Designing a minibinder for an acidic site on phosphoribosyl-ATP pyrophosphatase

This site asks a binder to deal with charged and aromatic surfaces at once. The target, phosphoribosyl-ATP pyrophosphatase from the PVC group, presents helices crowded with glutamates and aspartates, interspersed with tyrosines, histidines and a few basic residues. Covering charged groups strips away their water, a cost that new contacts have to repay.

Target sequence: MPESLLPLDRLMTTLRTRAAERPEGSYTTKLMNGGAEAIGRKIREEAEELIEAADEPDEAGRQHAIYEAGDLIYHAMVLMAWRGIELDEVAAELARREGTSGLVEKASRPAKKDSGTADS

Starting binder, 71 residues: SEAERRRRHRRKYLFKRRTHDAKQAGDEAAILELAKEVKNTENPEEREELKEALMMVLGMGAEKIEKLMSQ

This is the structural model for those sequences.
């Protein structure tokens, strides 16, 4: 696992625990108790803020967009945890899509044996 | 209205960044100042947005945040 992705794995583990335990006085408990509707409102808000931030010029805008992308991913993962979806399940779905494209790509690249085949 | 929405969102983003920095540093005085900034925000919708931002970053429910704001 790339070290740059470990924070997402740790966050997902934390959120799964929060979904099971629902600790009193916690922000994530507030969101999860509101269900898909409450979490969905936050997802839509963060998506809009990311789009706006991405349109901002210069490095300051890029840093703002990085932050908002993190918030969007965070809230998507809150929804996943609430519904009982693991990060590995999403990764497997994306990998399945690569396999479909990989069949076409495999016809043109016979030497590649690794599991990390990408469509592009 | 679009310009005002963008201004509110950018303010909220900078506020969250300052809150993360204060939390990471264990800077209780800065956290109190951030809570006072929320209390002193005149626009009620904007104040509620910043209150929720404080709740998110600090991981605290509304009761704990209201206690901080009342300091």

All structures and outcomes here are computed, so any gain or loss in binding is a prediction that has not been measured.

On the starting binder's helix 1, R5, R6 and H9 meet target E52, while R10, K12 and K16 form salt bridges with target E56, E49 and D71, respectively. Binder Y13, K16, R17 and H20 gather around target Y67. On helix 3, binder E52 pairs with target K42, and binder M55 and M56 lie against target Y27. Each variant is made from, and compared with, the best design so far, called the working design. Changes always refer to binder residues.

1. K12→H with M60→L is computed to be unfavorable. Binder K12 forms a salt bridge with target E49, despite sitting near the like charge of target K42. The shorter, mostly neutral histidine only grazes E49, and loop position 60 stays peripheral with either side chain. Losing the lysine's bridge may be the cost, although binder K16 picks up bridges to target E49 and E68.

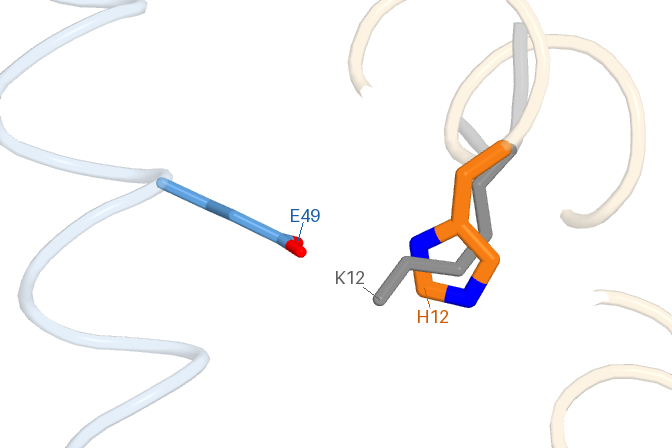
K12→H beside target E49, with the old side chain gray, the new one orange and target residues blue. In every panel, a dashed line is a polar contact in that particular model; a bond that most other predictions lack is treated as absent in the text.

2. R18→K with K36→R leaves predicted binding about the same. These positions, on helices 1 and 2, keep their charge and have no lasting target contact before or after. Elsewhere, binder H9 gains hydrogen bonds to target H64 and E68, while binder M56 slips off target Y74. Neither change is kept.

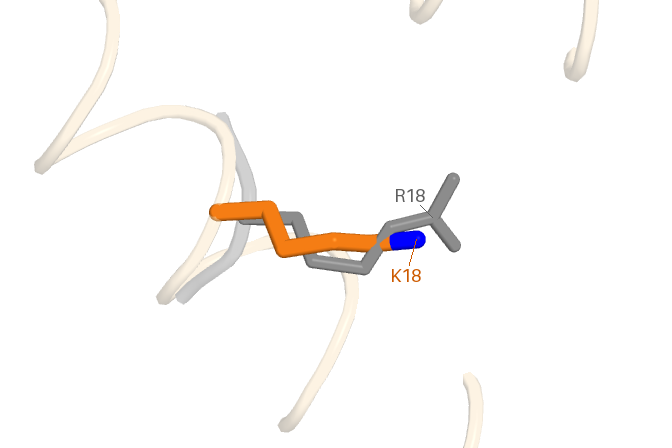
R18→K on the binder, with no target residue near enough to draw.

3. E48→R with M56→F, both on helix 3, is computed to be roughly neutral. Binder position 48 does not engage the target in either form. Binder M56 rests against target Y27, Y74 and H75, and phenylalanine retains those neighbors while adding D71. The ring appears to fit, but the pair brings no clear benefit and is set aside.

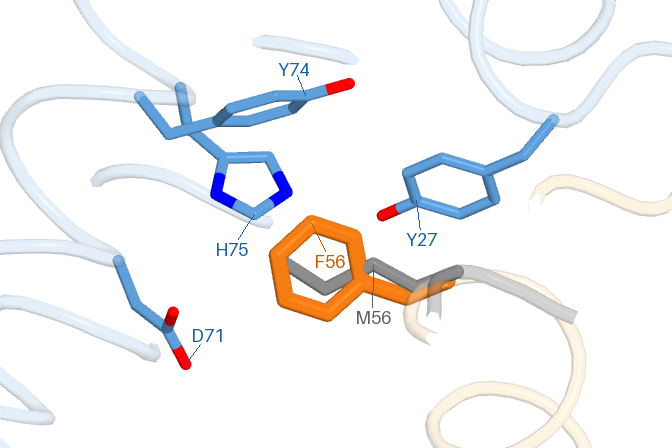
M56→F among target Y27, D71, Y74 and H75.

4. R6→Y, Y13→M and K16→Q together are expected to hurt greatly. In the working design, binder R6 lies against target E52, binder Y13 against target H64 and Y67, and binder K16 bridges to target D71. The variant cannot be placed reliably, so its contacts are unknown. Taking positive charges away from a helix facing so many carboxylates is one plausible cause.

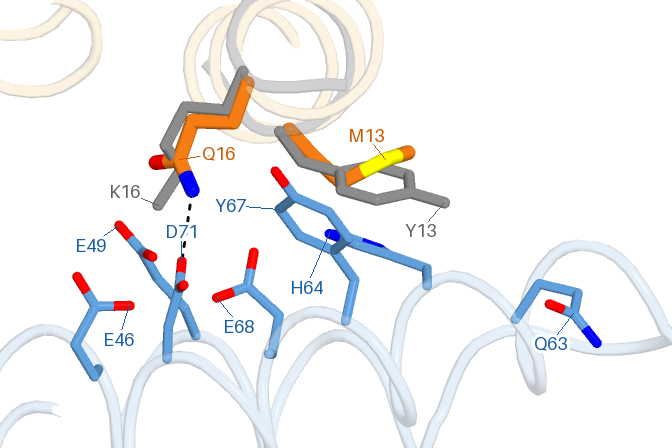
K16→Q and Y13→M, with target residues including H64, Y67 and D71.

5. R5→L, H20→F and G59→I give what is expected to be a weaker binder. Leucine cannot maintain the salt bridge from binder R5 to target E52. Phenylalanine loses both the hydrogen bond and the packing that binder H20 has with target Y67, and loop position 59 remains in marginal contact. The likely problem is that polar contacts disappear with little to replace them.

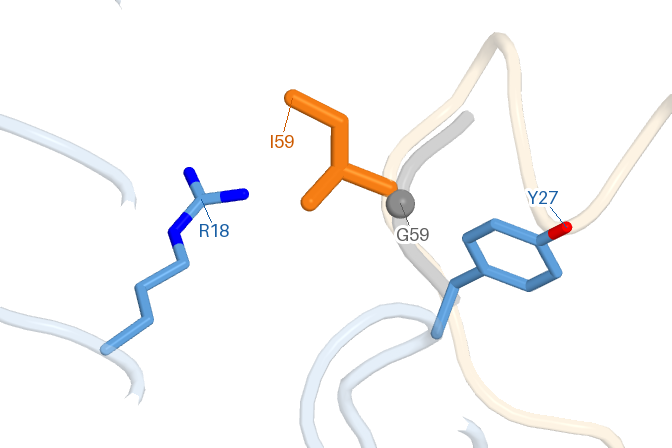
G59→I near target R18 and Y27.

6. The combination of K12→R, R17→K and M55→L is computed to be unfavorable. Arginine at 12 still bridges to target E49, but lysine at 17 largely lets go of target Y67. Leucine at 55 holds target Y27 while losing K30, and the backbone hydrogen bond from binder G61 to target G25 also goes. Even conservative swaps alter reach and shape, and these small losses may add up.

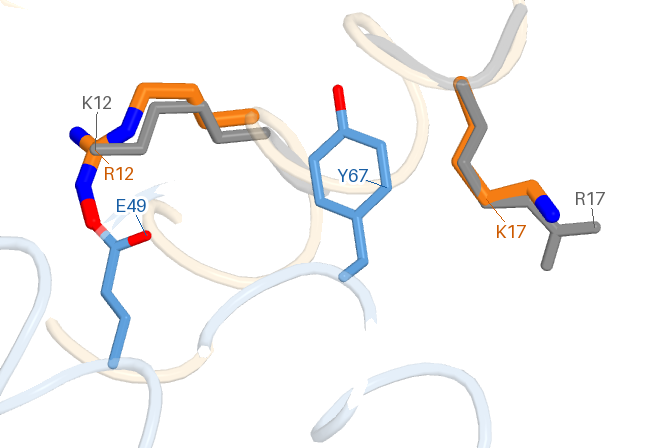
K12→R and R17→K with target E49 and Y67.

7. With Y13→F, K16→R and M60→E, the variant is expected to be a much weaker binder. No dependable arrangement emerges, so contacts cannot explain the size of the drop. The changes remove a hydroxyl near target H64 and Y67, put a bulkier cation by target D71, and add an acid to the loop near target G25. Any of these could contribute.

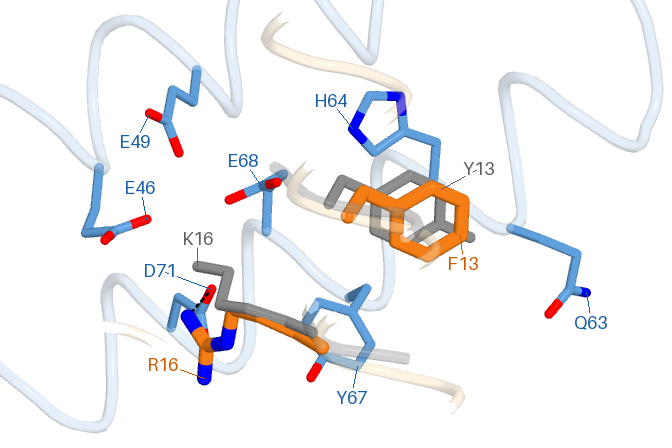
K16→R and Y13→F, with target residues including H64, Y67, E68 and D71.

8. K16→R, H20→N and G61→A are expected to hurt. Beforehand, binder K16 and H20 both touch target Y67, and binder G61 bonds to the backbone of target G25. The new placement is too uncertain to interpret. Arginine at 16 has again appeared in a losing variant, hinting that charge alone may not suffice there, though it is never tested by itself.

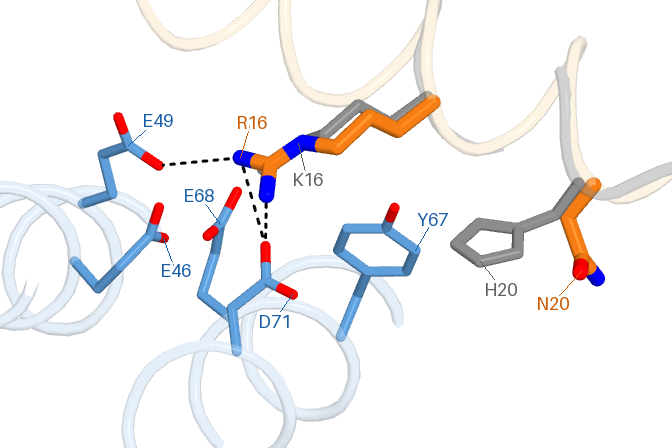
K16→R and H20→N, with target E46, E49, Y67, E68 and D71.

9. Making Y13→R, K16→A and R17→L is computed to be strongly unfavorable. The original helix 1 residues all press against target Y67, and alanine cannot replace the lysine's salt bridge to target D71. The model gives no trustworthy view of the new interface, but dismantling this cluster is a reasonable explanation.

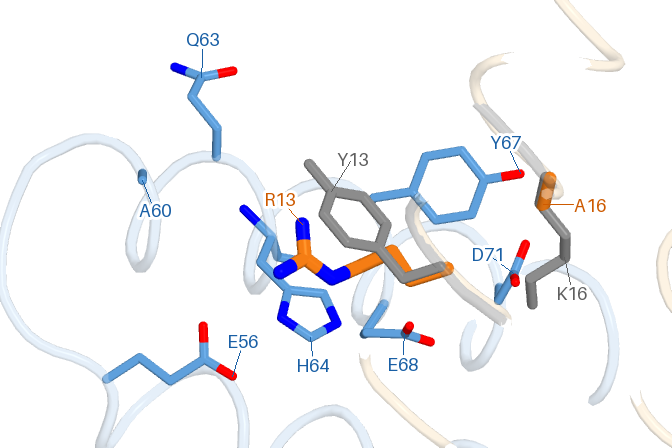
Y13→R and K16→A, with the variant laid onto the earlier design's pose near target H64, Y67 and D71.

10. R6→E with Y13→F is expected to weaken binding. Phenylalanine preserves the tyrosine's packing against target H64 and Y67. Glutamate at 6, however, gives up the arginine's contact with target E52, and binder M56 loses target Y74. Repulsion from the acidic surface is a natural suspect, although the missing hydroxyl may matter too.

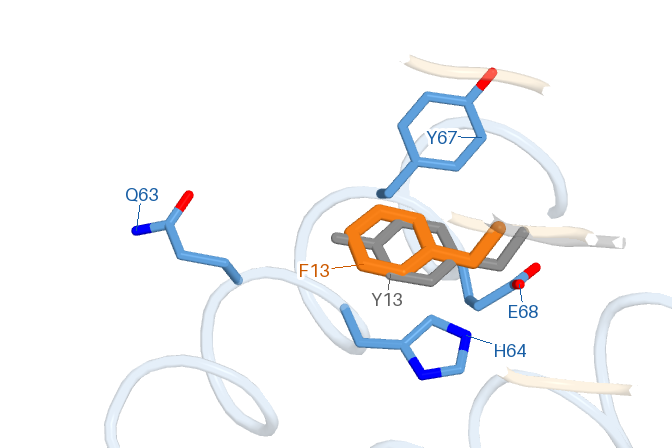
Y13→F beside target Q63, H64, Y67 and E68.

11. Y13→S with M55→W is computed to be unfavorable. Serine removes the ring that lies against target H64 and Y67, while tryptophan adds bulk where methionine meets target Y27 and K30. Lost packing and crowding are both possible, but the modelled complex is too uncertain to distinguish them.

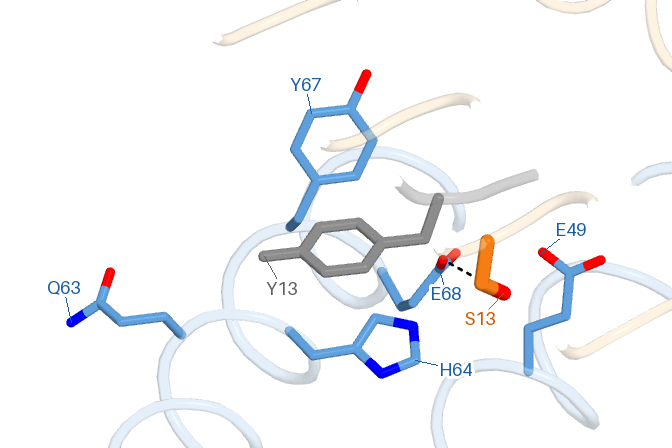
Y13→S, with target residues including H64 and Y67.

12. M55→E with K64→P is expected to help. On helix 3, methionine's packing against target Y27 and K30 gives way to a salt bridge with K30. On helix 4, proline settles against target G25, where the lysine has no stable contact. An acid plausibly suits this locally basic spot, and a compact, rigid proline may suit the target loop, but their contributions cannot be separated. Both changes enter the working design.

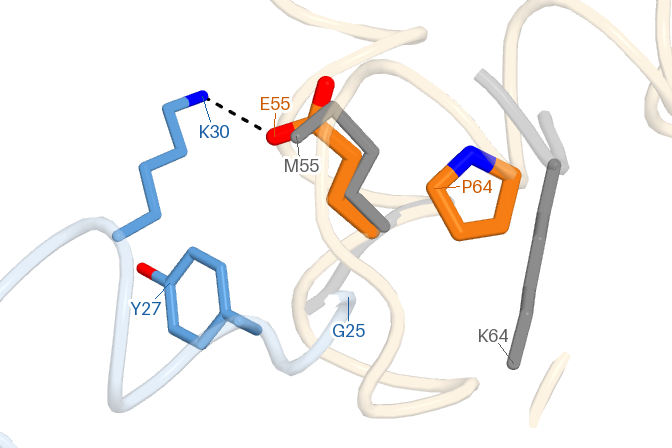
M55→E and K64→P with target G25, Y27 and K30.

13. E52→R with M60→E is expected to give a weaker binder than the new working design. Binder E52 bridges to target K42, though it also sits near the like charge of target E45. Arginine abandons that bridge and merely brushes target Y27, while position 60 stays peripheral. Binder K16 gains a bridge to target E46, but binder K12 loses one to target E45. The local charge partner seems to matter more than the site's overall acidity.

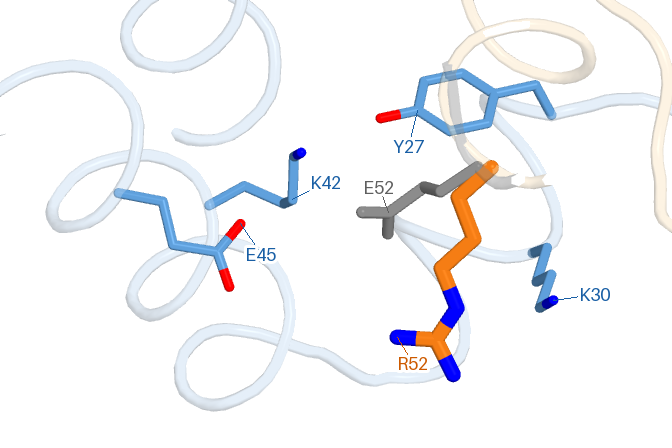
Binder E52→R with target Y27, K30, K42 and E45.

14. M56→F with A62→G is computed to be favorable, and both are carried forward. In the working design, binder M56 touches target Y27, D71 and H75, and phenylalanine extends this to Y74. Loop position 62 has no persistent contact either way. New salt bridges also join binder K16 to target E46 and E68, and binder E52 to target R41. Since M56→F is part of a neutral pair in variant 3, the benefit may depend on the altered background or its companion change, perhaps through a more flexible loop.

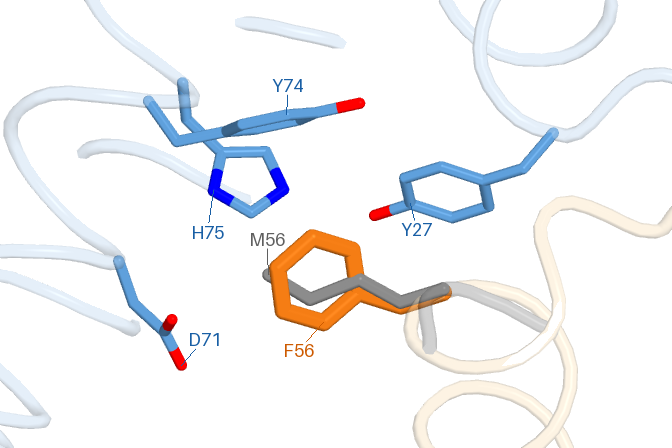
M56→F with target Y27, D71, Y74 and H75.

15. D21→A, K39→R and V57→K yield what is expected to be a much stronger binder, which becomes the working design. Valine on helix 3 hardly reaches target Y67, whereas lysine lies against it, hydrogen bonds to it and forms a salt bridge with target D71. Binder K16 gains a bridge to target E49, while binder H20 releases target Y67. Positions 21 and 39 stay out of steady contact, so K57 is the likeliest contributor, though the others could act through helix stability or net charge.

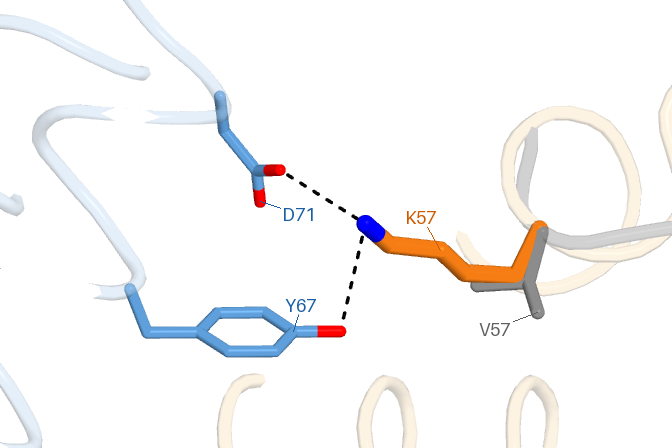
V57→K beside target Y67 and D71.

16. R6→A with F56→S is expected to hurt. Binder R6 by now both rests on target E52 and bridges to target D55, and alanine retains only a faint touch on E52. Serine at 56 keeps target Y27 but loses D71, Y74 and H75. Both replacements seem too short for the job, and neither is kept.

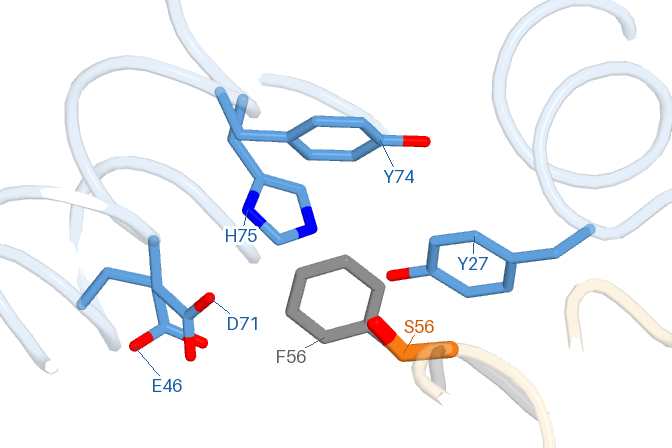
F56→S with target Y27, E46, D71, Y74 and H75.

17. E55→T with G61→P is computed to be highly unfavorable. Threonine stays against target Y27 but loses the salt bridge to K30. Proline, which has no backbone NH and restricts the chain's shape, loses glycine's hydrogen bond to target G25 and lies instead against target L11, T14 and Y74. Binder G59 loses its backbone bond to target Y27, and binder P64 leaves target G25. The loop appears displaced, and new contacts from binder K16 and M60 evidently do not compensate.

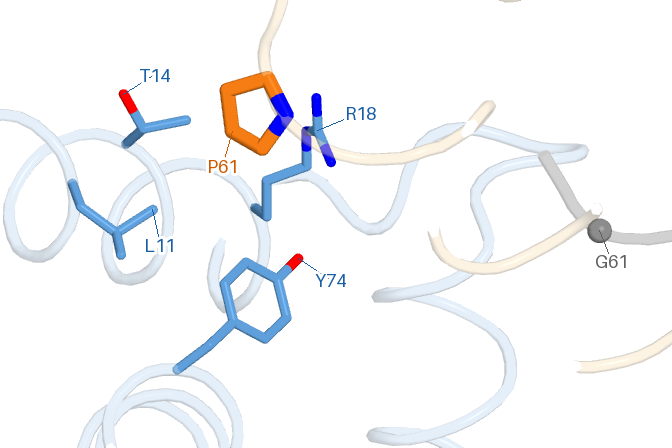
G61→P, with the old binder laid onto the new pose near target L11, T14, R18 and Y74.

The best design overall is variant 15, carrying D21→A, K39→R, M55→E, M56→F, V57→K, A62→G and K64→P. It is predicted to bind far better than the start, and its interface is modelled with confidence.

Final sequence: SEAERRRRHRRKYLFKRRTHAAKQAGDEAAILELAKEVRNTENPEEREELKEALEFKLGMGGEPIEKLMSQ

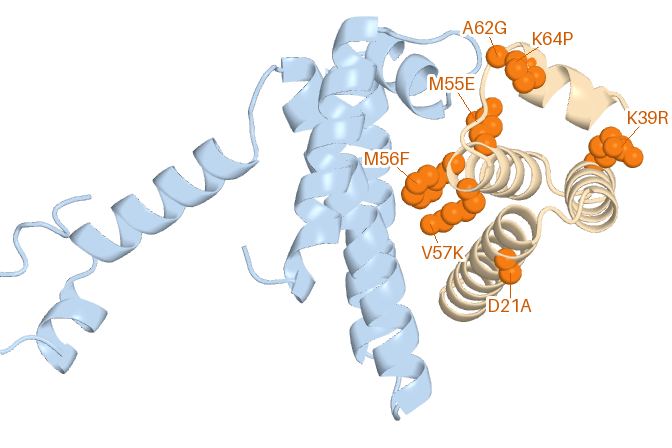
The whole final complex, with the target pale blue, the binder pale orange and side chains that differ from the start as orange spheres.

The predictions favor matching charge patch by patch, with the caveat that every change is tested in company. Along binder helix 1, they favor long basic side chains: R5, R6 and R10 facing target E52, D55 and E56, K12 facing target E49, and K16 among target E46, E49, E68 and D71. Around target Y67, they favor an aromatic residue at binder position 13, the long arm of R17, and a lysine at 57 that also reaches target D71.

On helix 3, the predictions favor acids at binder positions 52 and 55, opposite target R41, K42 and K30, and a large hydrophobic residue at 56 against target Y27, Y74 and H75. Beyond it, the favored design keeps G59 and G61 for backbone bonds to target Y27 and G25, with binder P64 alongside. The changes to avoid, by these predictions, are neutralizing or reversing paired charges, shrinking binder position 13 or 56, replacing K16, and forcing proline into position 61.